A minibinder against a PIN-family toxin

A tryptophan sits on a helix toward one end of this site, its broad ring keeping company with aliphatic and charged side chains. The target is the PIN-family toxin component of a toxin-antitoxin system from Chryseotalea sp. WA131a, and the binder is a helical protein of 67 residues. Every structure and every effect on binding described here comes from computation, not experiment.

Target sequence: MMKRNFFVFDTNALISAFLVKNSTSDKAFRKAIERGALAISEAAITEFLEVLWRPKFDAYFTPEERIEIIKEVERYAVTFSASEHINASTDPDDNLFLELALAANADCIISGDPHLRTLHPFRGIPIYSASDFLRLF

Starting binder: QEVNVSPELLAQMLEKARKAGLSEEEFRRLVQLIRRNSNGPGQAMMWARVYVRLLEMILEREEAARQ

Folding the sequences together gives this model.
């Protein structure tokens, strides 16, 4: 029986994947979708959308490019609904990614956020930087 | 029952897409993407809501930029 691999990217890791071609984050995203699928939840994609449209990203993305990014995320994403409430991080925005990873039985979480990284491993789920993910997976 | 997105939500999405400047062809491709990538009506409805919000954000930004 084959198990499909699922990978959770926090919001900043996912945005970073689209900022610079051939960056560490871009390579990690490409490897993740080659090896399996991106796991998302409505909470995670909603946060991604809201952050991606912040004015600070106007220097990097046109509106058309932002649409294409969302379409690409949808193309490679599998949706999960988190049922367990997690309060493991002092940053409430981090807990949604922990909840998602549990719902997906994710192979890992990719994040550069120190708050998430210090929780590694979270209930058996590794939390890697993009560079660690590329090295170890 | 092969339709994954409610007619009301599709109508909302089309209205926003037209205002945001998407062509009819671009809109149809977007709907096809949702249907192809969703494995149930719940996922299709979620993605339709995401795209409605995305189009609203485009329109809000265009409105603000008309200063």
């Amino acid at each position: 029986m084959m198990k499909r691999n699922f990978f959770v990217f926090d919001t900043n890791a996912l945005i970073s994947a689209f900022l610079v071609k051939n960056s560490t984050s871009d390579k990690a995203f490409r490897k993740a979708i080659e090896r399996g699928a991106l796991a998302i939840s409505e909470a995670a994609i909603t946060e991604f959308l809201e952050v991606l449209w912040r004015p600070k990203f106007d220097a990097y993305f046109t509106p058309e490019e932002r649409i294409e990014i969302i379409k690409e995320v949808e193309r490679y994403a599998v949706t999960f609904s988190a049922s367990e409430h997690i309060n493991a991080s002092t940053d409430p925005d981090d807990n949604l990614f922990l909840e998602l990873a549990l719902a997906a039985n994710a192979d890992c979480i990719i994040s550069g956020d120190p708050h998430l990284r210090t929780l590694h491993p979270f209930r058996g789920i590794p939390i890697y930087s993009a560079s660690d993910f590329l090295r170890l997976f | 029952q092969e339709v994954n997105v409610s007619p009301e939500l599709l109508a909302q999405m089309l209205e926003k897409a037209r205002k945001a400047g998407l062509s009819e062809e671009e809109f149809r491709r977007l709907v096809q993407l949702i249907r192809r990538n969703s494995n149930g009506p719940g996922q299709a409805m979620m993605w339709a809501r995401v795209y409605v919000r995305l189009l609203e954000m485009i329109l809000e930004r265009e409105e603000a930029a008309r200063q």

The binder lays its third helix along the site, with its second helix alongside. Each mutant is made from the current lead and compared with it, beginning with the starting design.

The first mutant changes leucine 54 to alanine and methionine 57 to aspartate. Both originals touch target Leu49 and Trp53, and the leucine also reaches Ile67 and Ile70. With these mutations, predicted affinity falls. The replacements touch only Trp53, and binder Arg53 loses its salt bridge to target Glu50. A carboxylate probably suits this greasy patch poorly, though neither change is tested alone.

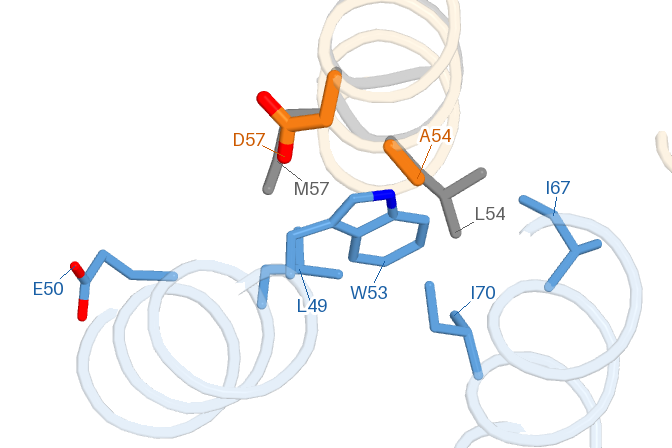
Leucine 54 to alanine and methionine 57 to aspartate near target Leu49, Trp53 and Ile67, with old side chains gray, new ones orange and target residues blue. Throughout, dashed lines are the polar contacts of just the one model drawn; only those that persist from model to model count as bonds in the text.

Next come isoleucine 34 to leucine, asparagine 37 to aspartate and arginine 53 to lysine. The first two graze target Glu74, while the arginine lies against Leu49 and pairs with Glu50. This binder is predicted to end up binding worse. The lysine keeps both partners, but positions 34 and 37 lose touch and binder Leu33 leaves the target. The new aspartate may be repelled by Glu74.

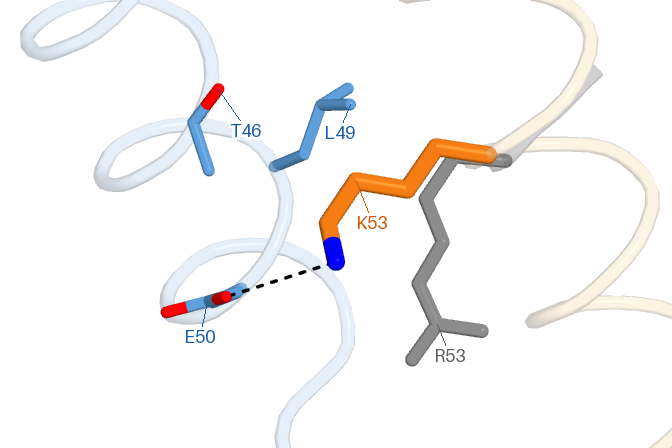
Arginine 53 to lysine beside target Thr46, Leu49 and Glu50.

Leucine 54 to serine is paired with arginine 61 to lysine. The leucine covers the hydrophobic patch, and the arginine bonds to target Asp58 and the Trp53 backbone, close to the like-charged Arg66. Here is what the pair does: it raises predicted affinity. Both new residues rest on Trp53, the lysine retains the Asp58 salt bridge, and binder Val50 gains target Leu49. The smaller serine may let the helix settle differently. This becomes the current lead.

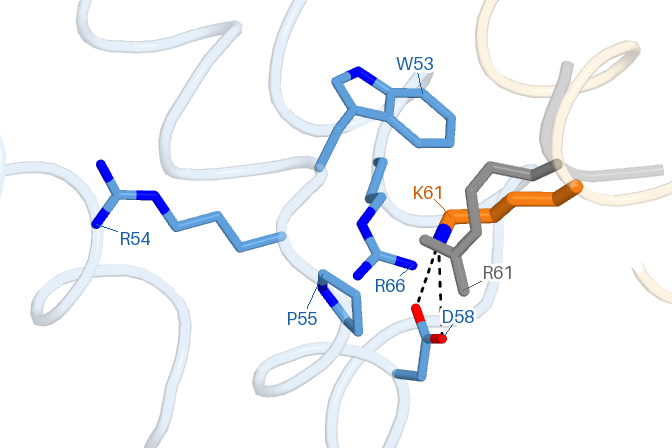
Arginine 61 to lysine among target Trp53, Asp58 and Arg66.

Another mutant combines isoleucine 34 to tyrosine, at the edge of target Glu74, with methionine 57 to leucine and lysine 61 to arginine, both on Trp53. The mutations leave predicted affinity about unchanged. The tyrosine finds no partner, the leucine stays on Trp53 and the arginine regains its backbone hydrogen bond. Either basic residue seems workable at 61, and the lead stands.

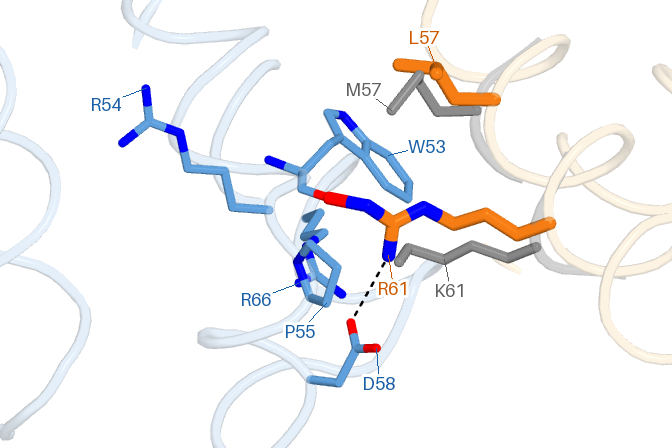
Lysine 61 to arginine and methionine 57 to leucine near target Trp53 and Asp58.

Methionine 46 to phenylalanine replaces a side chain lying on target Glu42, Ile45 and Thr79. Predicted binding afterward is worse than that of the current lead. The ring adds Ser41, but binder Arg49 loses its salt bridge to Glu42. A rigid ring probably fits here less well than a flexible chain.

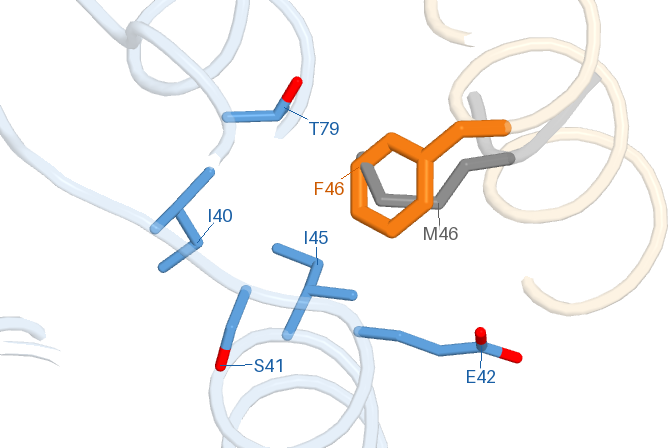
Methionine 46 to phenylalanine among target Ser41, Glu42, Ile45 and Thr79.

Glutamine 43 to aspartate alters a contact with Thr79, on a target strand. With this mutation, computed affinity drops. The aspartate forms a hydrogen bond to Thr79, yet binder Leu33 and Asn37 lose their contacts. The bond may not repay the cost of partly burying a charge.

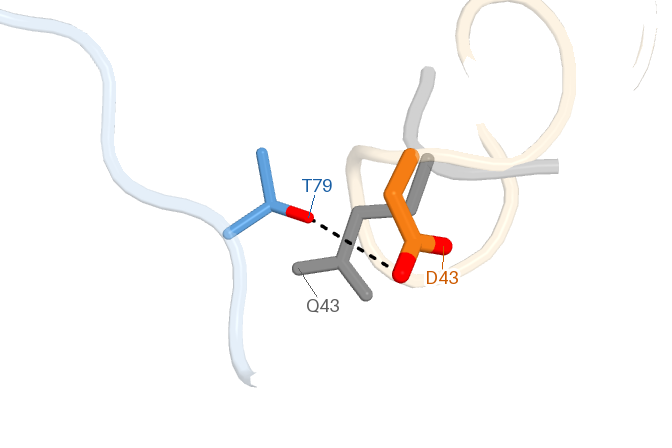
Glutamine 43 to aspartate beside target Thr79.

Arginine 28 to glutamate, off the interface, joins methionine 46 to phenylalanine by target Glu42 and arginine 53 to lysine on Leu49. The binder ends up binding far worse in the prediction. The lysine only brushes Leu49, and binder Arg49 again parts from Glu42. The phenylalanine, unfavorable alone, likely explains some of the loss.

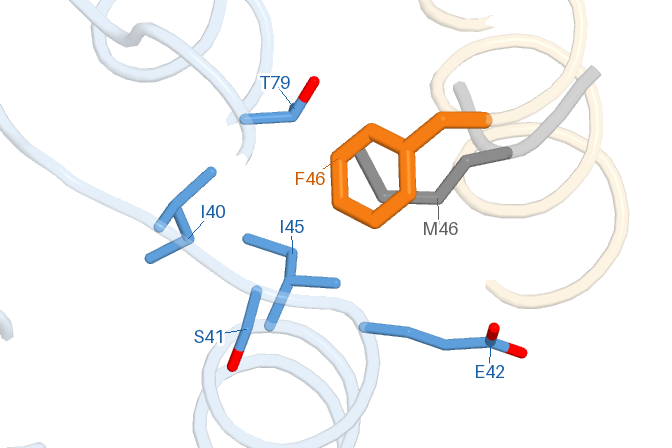
Methionine 46 to phenylalanine near target Ile40, Glu42, Ile45 and Thr79.

Tryptophan 47 to leucine comes with methionine 57 to serine and lysine 61 to arginine. The tryptophan spans target Ile40, Ile45, Val73 and Glu74, and the others touch Trp53. This combination sharply lowers predicted affinity. No reliable bound arrangement emerges, so new contacts cannot be read. Leucine plausibly fills too little of the tryptophan's space, though the serine may also contribute.

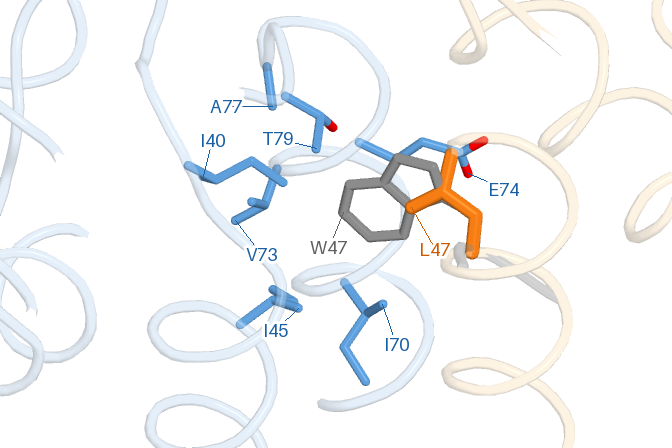
Tryptophan 47 to leucine, overlaid on the earlier pose, near target Ile40, Ile45, Val73 and Glu74.

The next mutant has leucine 33 to phenylalanine, arginine 53 to lysine and methionine 57 to phenylalanine. The originals rest on target Lys71 and Glu74, on Leu49, and on Trp53, respectively. The mutations boost predicted affinity. Binder Phe33 extends to target Arg75, while the others keep their partners. The rings probably offer more surface to Trp53 and to the aliphatic stems of the charged residues, though the credit cannot be divided. This is now the current lead.

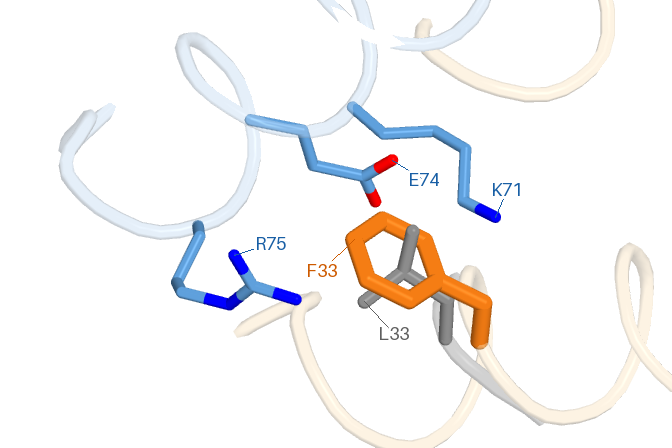
Leucine 33 to phenylalanine against target Lys71, Glu74 and Arg75.

Phenylalanine 33 to leucine is combined with isoleucine 34 to tyrosine and methionine 46 to phenylalanine. The first two positions lie by target Glu74, the third across Ile40, Glu42, Ile45 and Thr79. Modelled binding is far worse than that of the current lead. Neither 33 nor 34 holds a contact, so a loosened second helix may compound the poor fit at 46.

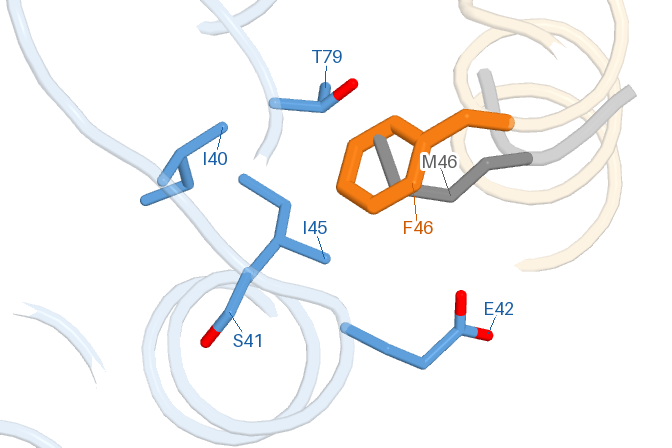
Methionine 46 to phenylalanine against target Ile40, Ser41, Glu42, Ile45 and Thr79.

Proline 41 to lysine changes a residue early in the third helix that has no stable target contact. With it, predicted affinity falls steeply. The lysine finds no partner either, but binder Phe33 and Asn37 both lose target Glu74. The proline may help set the helices in position.

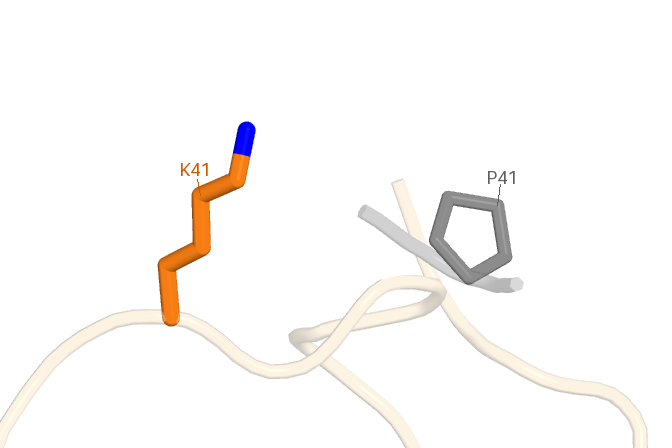
Proline 41 to lysine, with the old binder overlaid on the new pose and no target residue close enough to draw.

Lysine 53 to glutamine and phenylalanine 57 to isoleucine replace residues on target Leu49 and Trp53. This binder is expected to bind far worse. Both contacts persist, but binder Phe33 slips off target Lys71 and Glu74. A branched isoleucine may cover Trp53 less well, although the local contacts do not explain so large a loss.

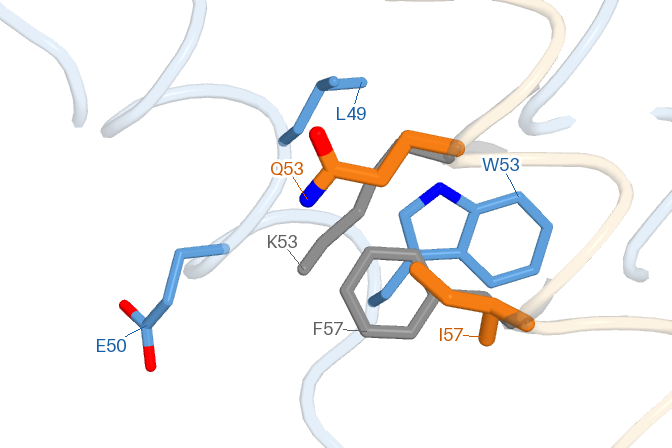
Phenylalanine 57 to isoleucine and lysine 53 to glutamine near target Leu49, Glu50 and Trp53.

Phenylalanine 33 to tyrosine accompanies tryptophan 47 to histidine and valine 50 to tryptophan. The phenylalanine lies by target Arg75, the tryptophan and valine share Ile45, and the valine also meets Leu49. Together the changes greatly lower predicted affinity, leaving no trustworthy pose. A smaller, polar ring at 47 and added bulk at 50 could each disrupt the central packing.

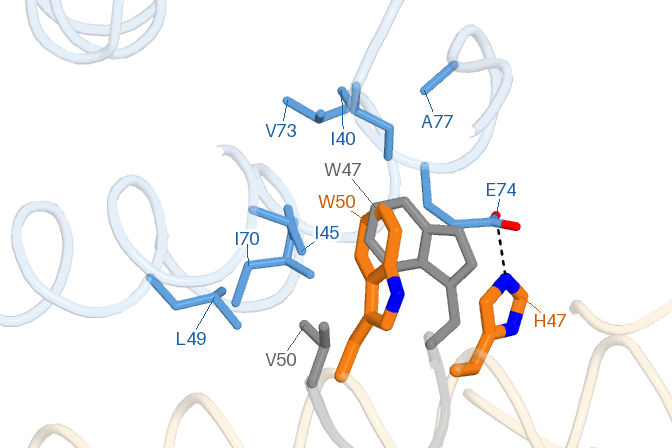
Valine 50 to tryptophan and tryptophan 47 to histidine near target Ile40, Ile45, Leu49 and Val73.

Phenylalanine 33 to leucine returns with arginine 49 to tyrosine and tyrosine 51 to phenylalanine. The arginine pairs with target Glu42, the tyrosine hydrogen-bonds to Glu74, and the phenylalanine lies against that same glutamate. The mutations severely compromise predicted affinity, and the model cannot place the binder with confidence. Removing the polar partners of both glutamates is a likely cause.

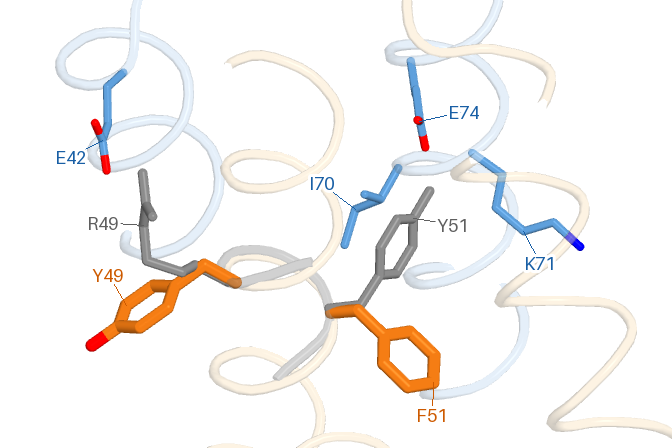
Arginine 49 to tyrosine and tyrosine 51 to phenylalanine, overlaid on the earlier pose, near target Glu42, Ile70, Lys71 and Glu74.

Leucine 55 to phenylalanine changes a third-helix residue with no lasting hold on the target. Predicted binding is better than that of the current lead. The ring reaches target Ile67, apparently covering hydrophobic surface that leucine falls short of. This mutant takes over as the lead.

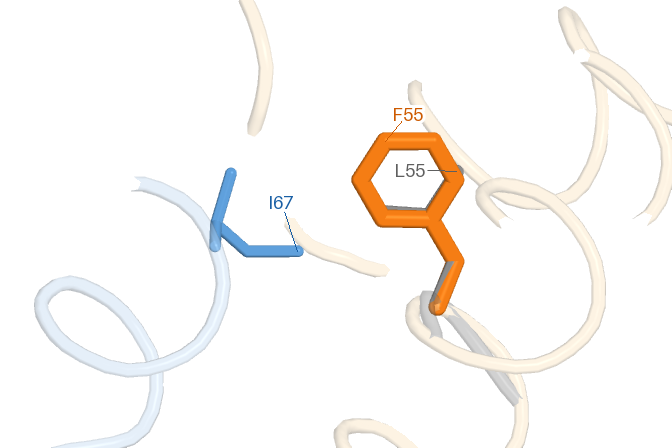
Leucine 55 to phenylalanine beside target Ile67.

Arginine 35 to lysine alters a second-helix residue outside the interface. With this mutation, predicted affinity stays about where it was. The lysine keeps the charge and likewise makes no contact, which probably explains the indifference. It is not carried forward.

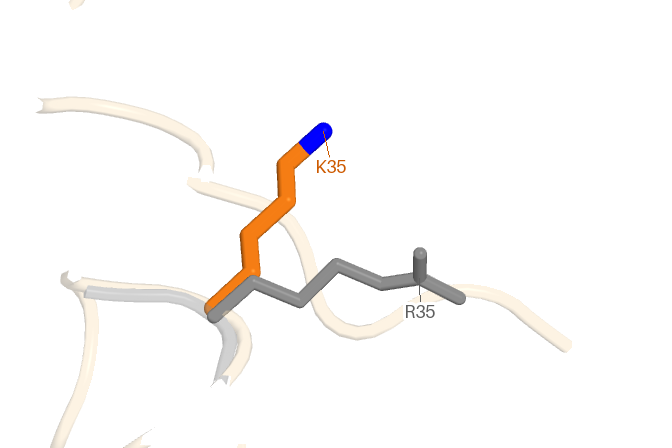
Arginine 35 to lysine, with no target residue near enough to show.

Phenylalanine 33 to leucine and methionine 46 to phenylalanine, by target Glu74 and Glu42 respectively, are joined by glutamate 56 to leucine, off the interface. The binder ends up with far worse predicted binding. Neither leucine holds the target, and binder Trp47 loses target Ile40, perhaps crowded by the ring at 46.

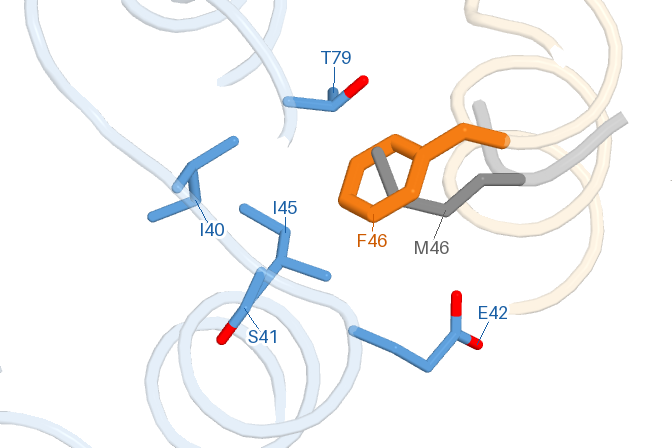
Methionine 46 to phenylalanine next to target Ile40, Glu42, Ile45 and Thr79.

The best design overall carries Phe33, Lys53, Ser54, Phe55, Phe57 and Lys61. It has a confidently modelled interface and is predicted to bind far better than the start.

Final binder: QEVNVSPELLAQMLEKARKAGLSEEEFRRLVQFIRRNSNGPGQAMMWARVYVKSFEFILEKEEAARQ

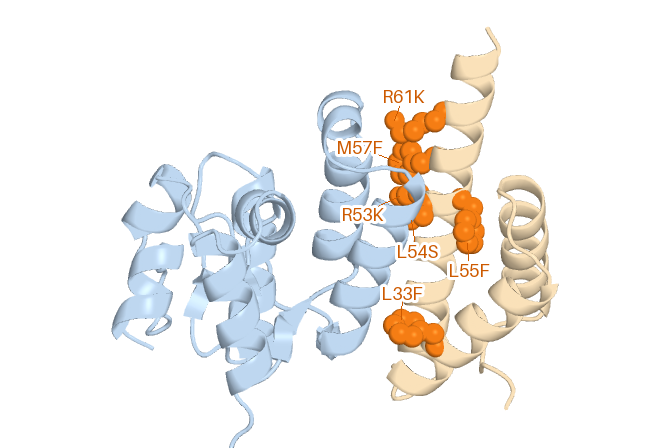
The final complex, with the target pale blue, the binder pale orange and side chains that differ from the start as orange spheres.

The predictions favor a hydrophobic center, with binder Trp47 over target Ile40, Ile45 and Val73, flanked by flexible Met46 and compact Val50. Around it they favor binder Arg49 for target Glu42, Tyr51 for Glu74, a basic residue at 61 for Asp58 and a neutral glutamine at 43 for Thr79. Phenylalanines suit the margins, at 55 against target Ile67, at 57 against Trp53 and at 33 across Lys71, Glu74 and Arg75, while a small serine is accommodated at 54. Of the retained mutations, only Phe55 is tested alone.

The clearest things to avoid are phenylalanine at 46, aspartate at 43 and lysine in place of Pro41, each unfavorable by itself. Combined mutants also argue, less directly, against shrinking Trp47, putting acids at 37 or 57, and removing the binder's partners for target Glu42 and Glu74.